# Shaping a nanobody against the toxin RelE

A lone histidine sits on a helix of the addiction module toxin RelE from Atribacter laminatus, a turn away from two glutamates. Our binder, a nanobody, is modelled against this surface.

Target sequence: MCYIIGEPLMKIVFFPSEIRPNSRKYVEDKLSNISKKYPKFISLFEEIIHNLGKDYGREQFKIYQKIETITNLGDGLWELRCPKQSKSAVLRVYFAFSNLENNKIVLLDCEVKTDRKAKTRNAKKRLIEYRRWEEEEI

Starting nanobody: EVQLQASGGGLVQPGGSLRLSCAASGITVSSFAMSWYRQAPGKQREVVATIFSGGNTNYQDSVEGRFTISRDMAKNTVYLQMNSLKPEDTAVYFCNAGRMYDRELDYWGQGTQVTVSS

Predicted starting complex, target first:
């Protein structure tokens, strides 16, 4: 199941819903819990995704990269930070672009942290599984 | 039961103004992304304006500067102030409450017709 927001529409799927549709909603549950304590982080995240879904979303993506709101972590893994930089707490959302569909991203993990180091192990493991699934769908 | 009651549509001349209202019950508007969509005959439904749970807003390019989305927490109501209306704004307007991370929470009101014609 995908959630669509913005114009043109951005498809968002949550790991592992496409691979295992009846699985527990781990990423959604984490975002829901974060929204209770950090509603403005979630609100900003939703706005960023909405902007990426507009007709000029590719130009907006380049802007977010330039100002480090979005960062390429290598090997197809990306990070979105809300707020972009903070000495207190930052929401980090780990995602990848679909290899099968344009304008589709898969959310792999998220966290709120006060330090600068990203904990990417879980997101990297999930991306490997997702890429294997995509290869089987071809 | 969640209900979104949209009202305020009507017939207006080009250059005129209307204010749409979306009164919500069963949810708190500040805990959702609240949007106005519109659908013109023969066209796909499109998002016009959104006020996110934190109060930040976003607009379709064609209405930015002319339309303003806002909310009144005490009345649990979302508004769309539409100024400098053009014939191309003619559509049925719908109120939506949604959360990106909880796809089961996606609520729609009935439409209200806006017609901009001389």
């Amino acid at each position: 199941m995908c959630y669509i927001i913005g114009e043109p529409l951005m498809k968002i799927v949550f790991f592992p819903s496409e691979i295992r549709p009846n699985s527990r909603k781990y990423v959604e549950d984490k975002l829901s819990n974060i929204s209770k304590k950090y509603p403005k982080f979630i609100s900003l995240f939703e706005e960023i995704i909405h902007n990426l879904g507009k007709d000029y979303g590719r130009e907006q993506f380049k802007i977010y990269q330039k100002i480090e709101t979005i960062t390429n972590l290598g090997d197809g893994l990306w990070e979105l930070r809300c707020p972009k930089q903070s000495k207190s707490a930052v929401l980090r959302v780990y995602f990848a672009f679909s290899n099968l569909e344009n304008n589709k991203i898969v959310l792999l993990d998220c966290e709120v942290k006060t330090d600068r180091k990203a904990k990417t192990r879980n997101a990297k493991k999930r991306l490997i599984e997702y890429r294997r699934w995509e290869e089987e769908e071809i | 039961e969640v209900q979104l009651q949209a009202s305020g549509g009507g017939l207006v001349q080009p250059g005129g103004s209307l204010r749409l209202s979306c009164a919500a019950s069963g949810i708190t508007v500040s805990s959702f992304a609240m949007s106005w969509y519109r659908q013109a005959p023969g066209k796909q439904r499109e998002v016009v304006a959104t006020i996110f749970s934190g109060g930040n807003t976003n607009y379709q390019d064609s209405v930015e500067g002319r339309f303003t989305i806002s909310r009144d927490m005490a009345k649990n109501t979302v508004y769309l102030q539409m100024n400098s209306l053009k014939p191309e704004d003619t559509a049925v307007y719908f109120c939506n409450a949604g959360r990106m991370y909880d796809r089961e929470l996606d609520y729609w009101g009935q439409g209200t017709q806006v017609t901009v014609s001389s």

All structures and outcomes here come from computer prediction, with nothing measured at the bench. Numbering runs sequentially along each chain, without an antibody scheme, making that histidine the target's H50. Each trial is compared with the working design, the best so far.

## The H50 helix and the loops around it

Trial 1. The binder's N56, in CDR2, hydrogen-bonds to target S43 and E47. Would you say N56D pushes affinity up or down?

Prediction: Down, so N56 stays. The variant finds no reliable placement on the target. Aspartate probably suffers from losing the amide's hydrogen-bond donor and bringing a negative charge beside E47.

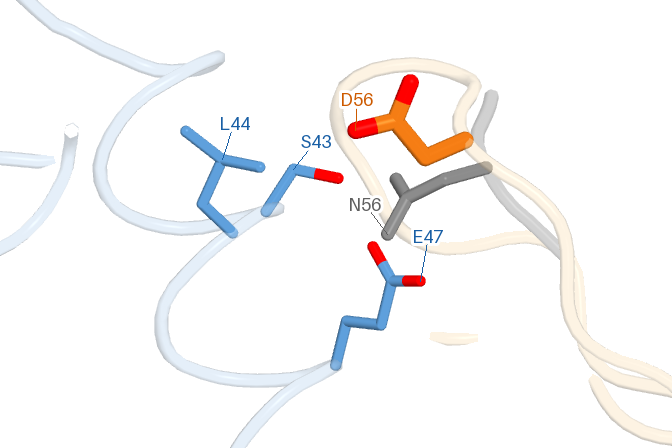
N56D near target S43, L44 and E47, with the old side chain gray, the new one orange and target residues blue. The close-ups each come from a single predicted structure, whose polar contacts are dashed; the discussion ignores those that don't recur across predictions.

Trial 2. The binder's M100, in CDR3, nestles among target Y3, I12, F45, E46 and I49. In what direction, if any, would M100I move binding?

Prediction: It stays about level, and the working design is unchanged. Isoleucine meets much the same patch, with I5 replacing I12, so either hydrophobic side chain seems to serve here.

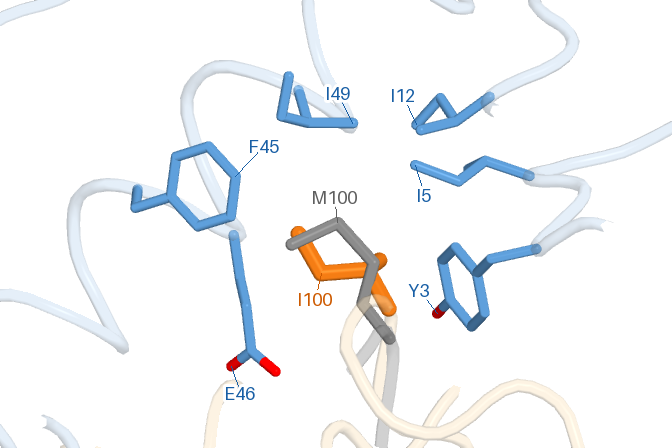
M100I among target Y3, I5, I12, F45, E46 and I49.

Trial 3. The binder's N58 touches target H50 and hydrogen-bonds to N51 and K54. Its M100 occupies the patch just described, while its D106 has no steady partner. Do N58W, M100I and D106N together cost us any binding?

Prediction: No, binding improves, and all three enter the working design. W58 lies against target H50 and K54, I100 keeps most of the patch, and N106 reaches target I4. Hydrogen bonds from binder N56 to the target's S43 side chain and from binder Y59 to target K54 disappear. Broader packing may outweigh them, but no single mutation can take the credit.

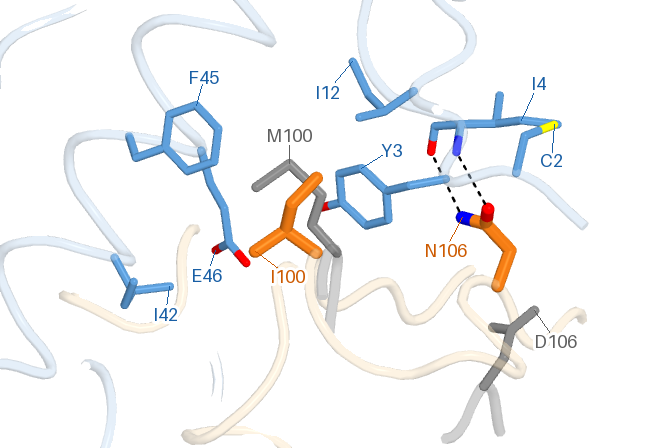
M100I and D106N, with target Y3, I4, I12, F45 and E46.

Trial 4. The binder's F52 rests on target E46, E47 and H50. If the binder carried F52L, would binding get stronger?

Prediction: No, it would weaken sharply, and F52 stays. No dependable pose emerges. Leucine probably cannot reproduce the flat face that the ring presents to the histidine and the glutamates' carbon stems.

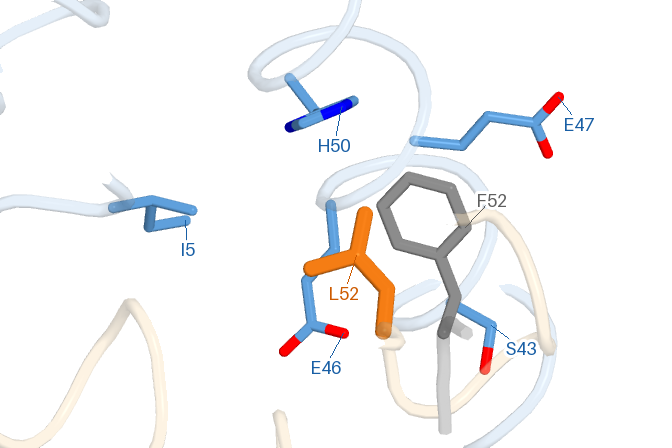
F52L opposite target S43, E46, E47 and H50.

Trial 5. Next door, binder S53 only grazes target S43 and E46. What is your guess for S53K: affinity up or down?

Prediction: Far down, so we keep serine. The binder's placement becomes uncertain. Lysine could in principle pair with E46, but there may be no room for so long a side chain.

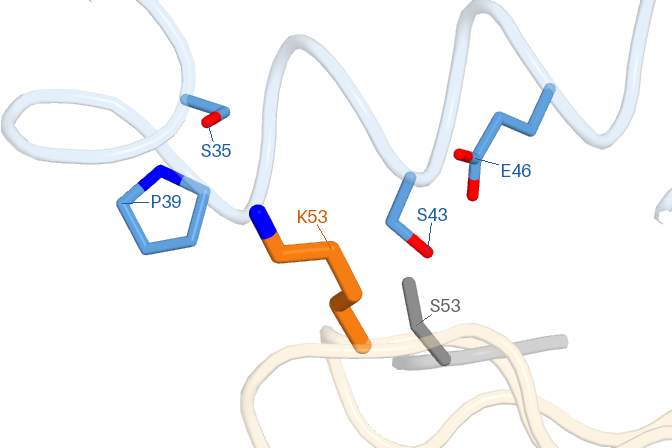
S53K near target S35, P39, S43 and E46.

## The flank of CDR3

Trial 6. The binder's R103 leans on target K25, putting two positive charges close together. Which way, if any, would R103Y move binding?

Prediction: Neither way to speak of, and R103 remains. Tyrosine also leans on K25, and binder T50 picks up target H50. Since removing the charge brings no clear benefit, the repulsion may matter little.

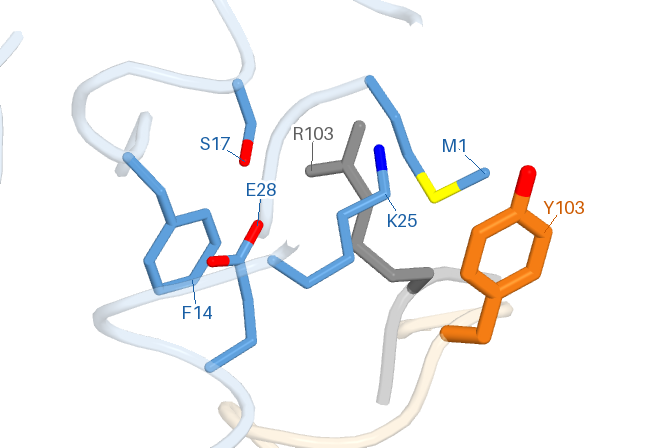
R103Y with target M1, F14, K25 and E28.

Trial 7. The binder's L105 makes no lasting contact with the target. Does L105D cost us anything in binding?

Prediction: No, it gains binding, and D105 is carried forward. The aspartate merely brushes target M1 and C2, too little contact to explain the gain.

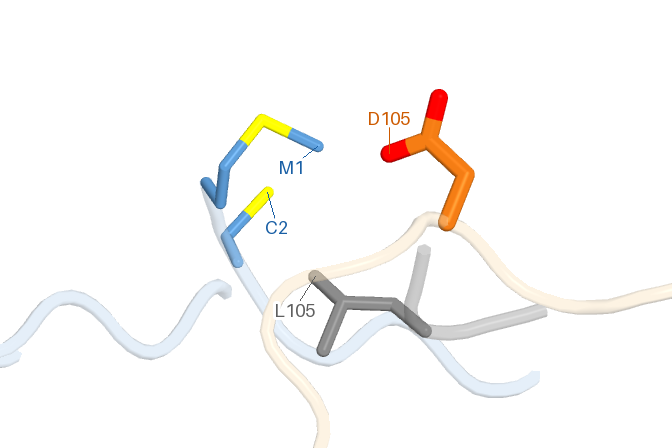
L105D near target M1 and C2, with the old binder laid onto the new pose.

## CDR2 and CDR3 across the helices

Trial 8. Back at binder F52, the ring still covers target E46, E47 and H50. Would binding get stronger with F52Y?

Prediction: No, it would be much weaker, so phenylalanine stays. Tyrosine touches target S43, E46 and E47 and hydrogen-bonds to H50, but the pose shifts. Binder S53 and N106 lose hydrogen bonds to target E46 and I4 respectively, and binder R103 leaves target K25. Making room for one hydroxyl apparently disturbs the wider interface.

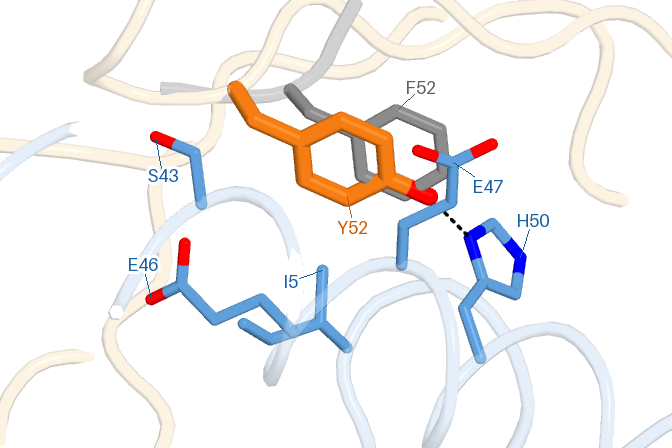
F52Y beside target S43, E46, E47 and H50.

Trial 9. The binder's Y101 lies across target L31, S32, S35 and I42, hydrogen-bonding to S35. Do you expect Y101L to push affinity up or down?

Prediction: Down, by a wide margin, and the mutation is dropped. Leucine holds only L31. Binder Y37 gains target I5, while binder N106 loses target I4. The smaller side chain seems unable to span this surface.

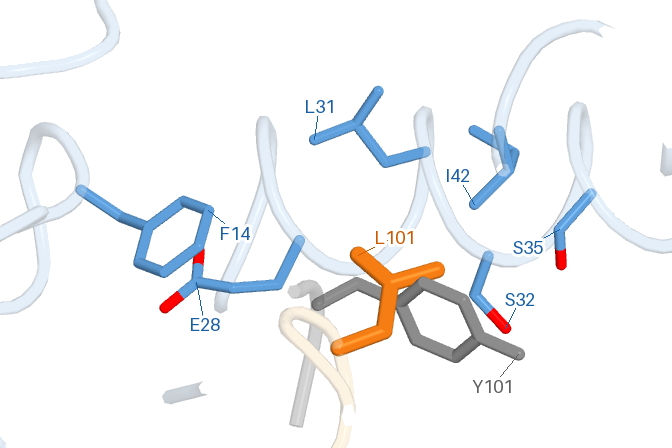
Y101L facing target L31, S32, S35 and I42.

Trial 10. The binder's I100 now sits against target Y3, I12 and F45. Where, if anywhere, would the reversal I100M take binding?

Prediction: Downward, so I100 stays. Methionine contacts target Y3, F45, E46 and I49, but binder N106 loses its packing and hydrogen bond with target I4. The two residues tied in trial 2, so isoleucine's advantage probably depends on the mutations adopted since.

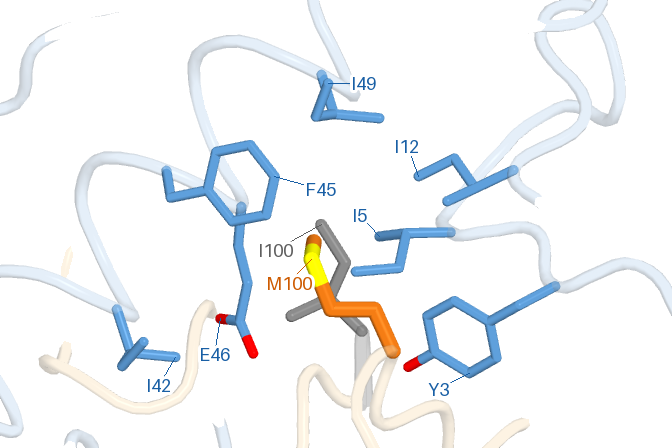
I100M among target Y3, I12, F45, E46 and I49.

Trial 11. In the working design, binder S53 hydrogen-bonds to target E46 through both backbone and side chain. Is there a price in binding for S53Y?

Prediction: Yes, a steep one, and serine is retained. The variant has no convincing pose. As with lysine, the likely trouble is bulk where CDR2 runs close to the helix.

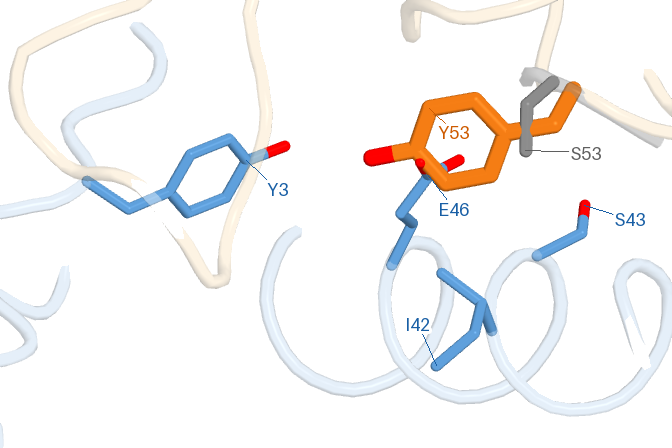
S53Y laid onto the earlier design's pose, near target Y3, I42, S43 and E46.

Trial 12. The binder's Y101 still spans target L31, S32, S35 and I42, with its hydrogen bond to S35. If the binder carried Y101W, would it bind more strongly?

Prediction: Yes, and W101 joins the working design. Tryptophan covers the same residues and reaches target E28. The S35 hydrogen bond goes, as does binder N106's hold on target I4, suggesting that the larger ring more than compensates.

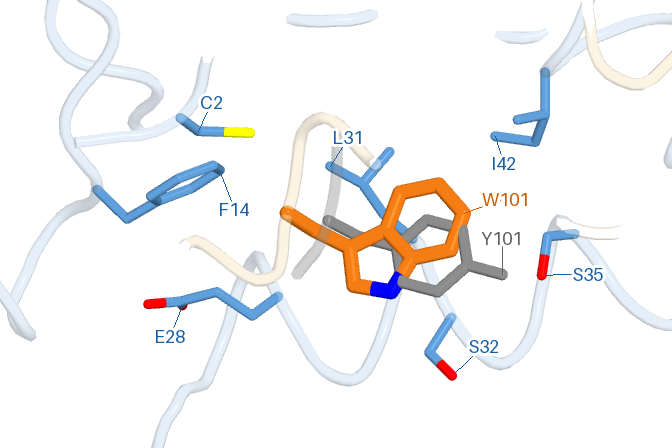
Y101W across target E28, L31, S32, S35 and I42.

## CDR3 and its hydrophobic neighbours

Trial 13. The binder's I100 now touches target I4, F45, E46 and I49. In your view, does I100F send affinity up or down?

Prediction: Down, so we keep isoleucine. Phenylalanine meets target L31, F45 and E46 in a shifted pose. A rigid ring may fit this patch less easily than either aliphatic side chain.

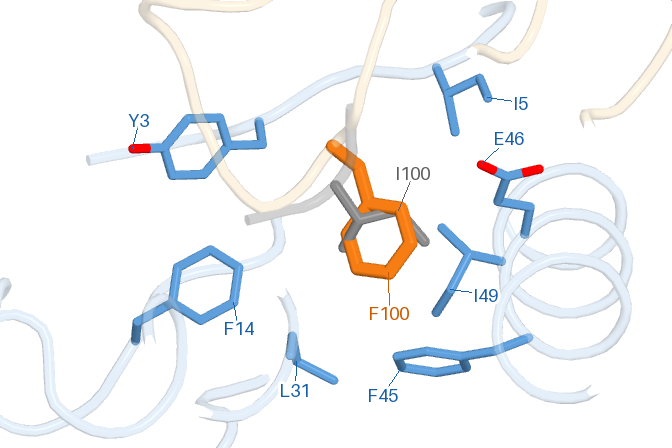
I100F with target L31, F45, E46 and I49.

Trial 14. The binder's G98 makes only glancing contact with target Y3. In what direction, if any, would G98Y move binding?

Prediction: Upward, and Y98 is adopted. The pose shifts, though tyrosine only skims target I12 and I49. Replacing glycine might stiffen or reshape CDR3, but the contacts do not establish a cause.

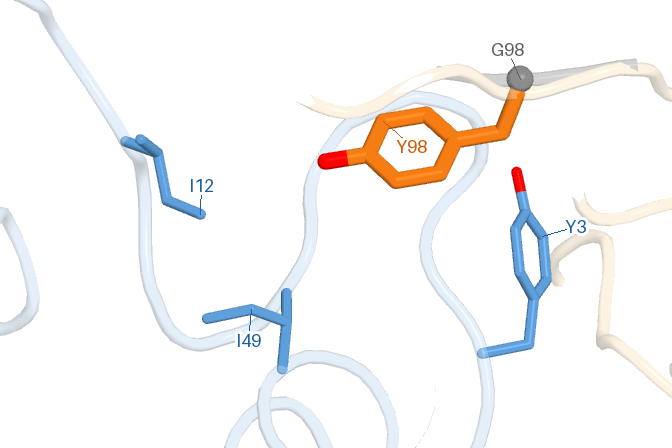
G98Y near target Y3, I12 and I49.

Trial 15. The binder's W101 covers target E28, L31, S32, S35 and I42. Does going back with W101Y cost us anything?

Prediction: Yes, binding weakens, and W101 stays. Tyrosine regains the S35 hydrogen bond but gives up E28, while binder I100 picks up target I12 and I49. Ring area again seems to count for more than that bond.

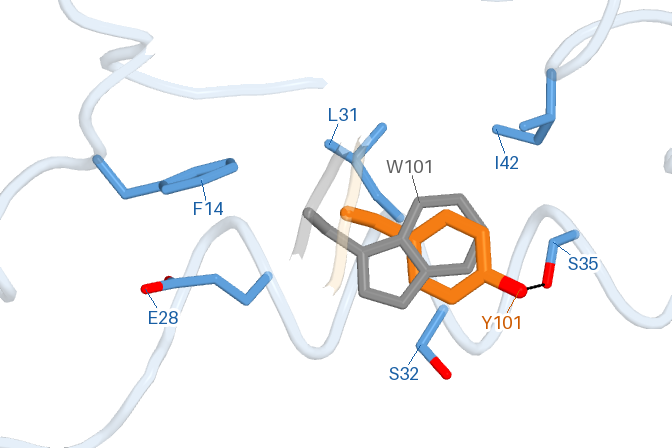
W101Y against target E28, L31, S32, S35 and I42.

## The whole interface

The best design comes from trial 14 and carries N58W, G98Y, M100I, Y101W, L105D and D106N. It is predicted to bind far better than the start, with a confidently modelled interface.

Final nanobody: EVQLQASGGGLVQPGGSLRLSCAASGITVSSFAMSWYRQAPGKQREVVATIFSGGNTWYQDSVEGRFTISRDMAKNTVYLQMNSLKPEDTAVYFCNAYRIWDREDNYWGQGTQVTVSS

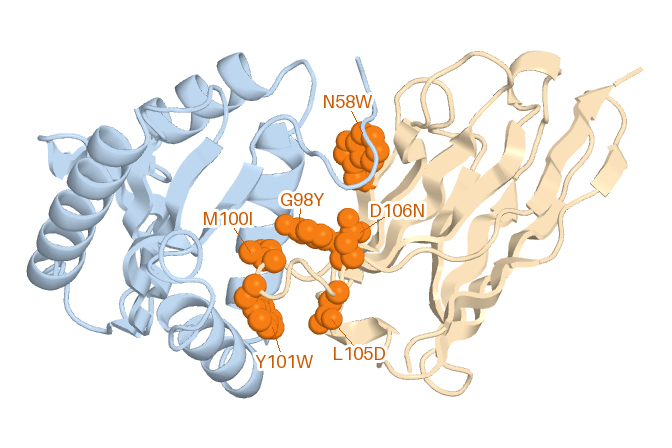
The final complex, with the target pale blue, the binder pale orange and side chains that differ from the start as orange spheres.

What does this target want? The predictions favor aromatic anchors on its helices. Binder position 52 calls for phenylalanine over target E46, E47 and H50. Position 101 calls for a broad ring over target L31, S32, S35 and I42, with tryptophan ahead of tyrosine and leucine far behind.

Around these anchors, they favor a small serine at 53 bonding to target E46, neutral asparagine at 56 beside target E47, and isoleucine at 100 against target F45 and E46. Binder W58 covers target H50 and K54, though neither it nor N106 is tested alone. Binder Y98 and D105 help for reasons that remain unclear, and position 103 accepts arginine or tyrosine.

The predictions argue against bulk at 53, aspartate at 56, phenylalanine at 100, leucine at either anchor, and even an added hydroxyl on F52.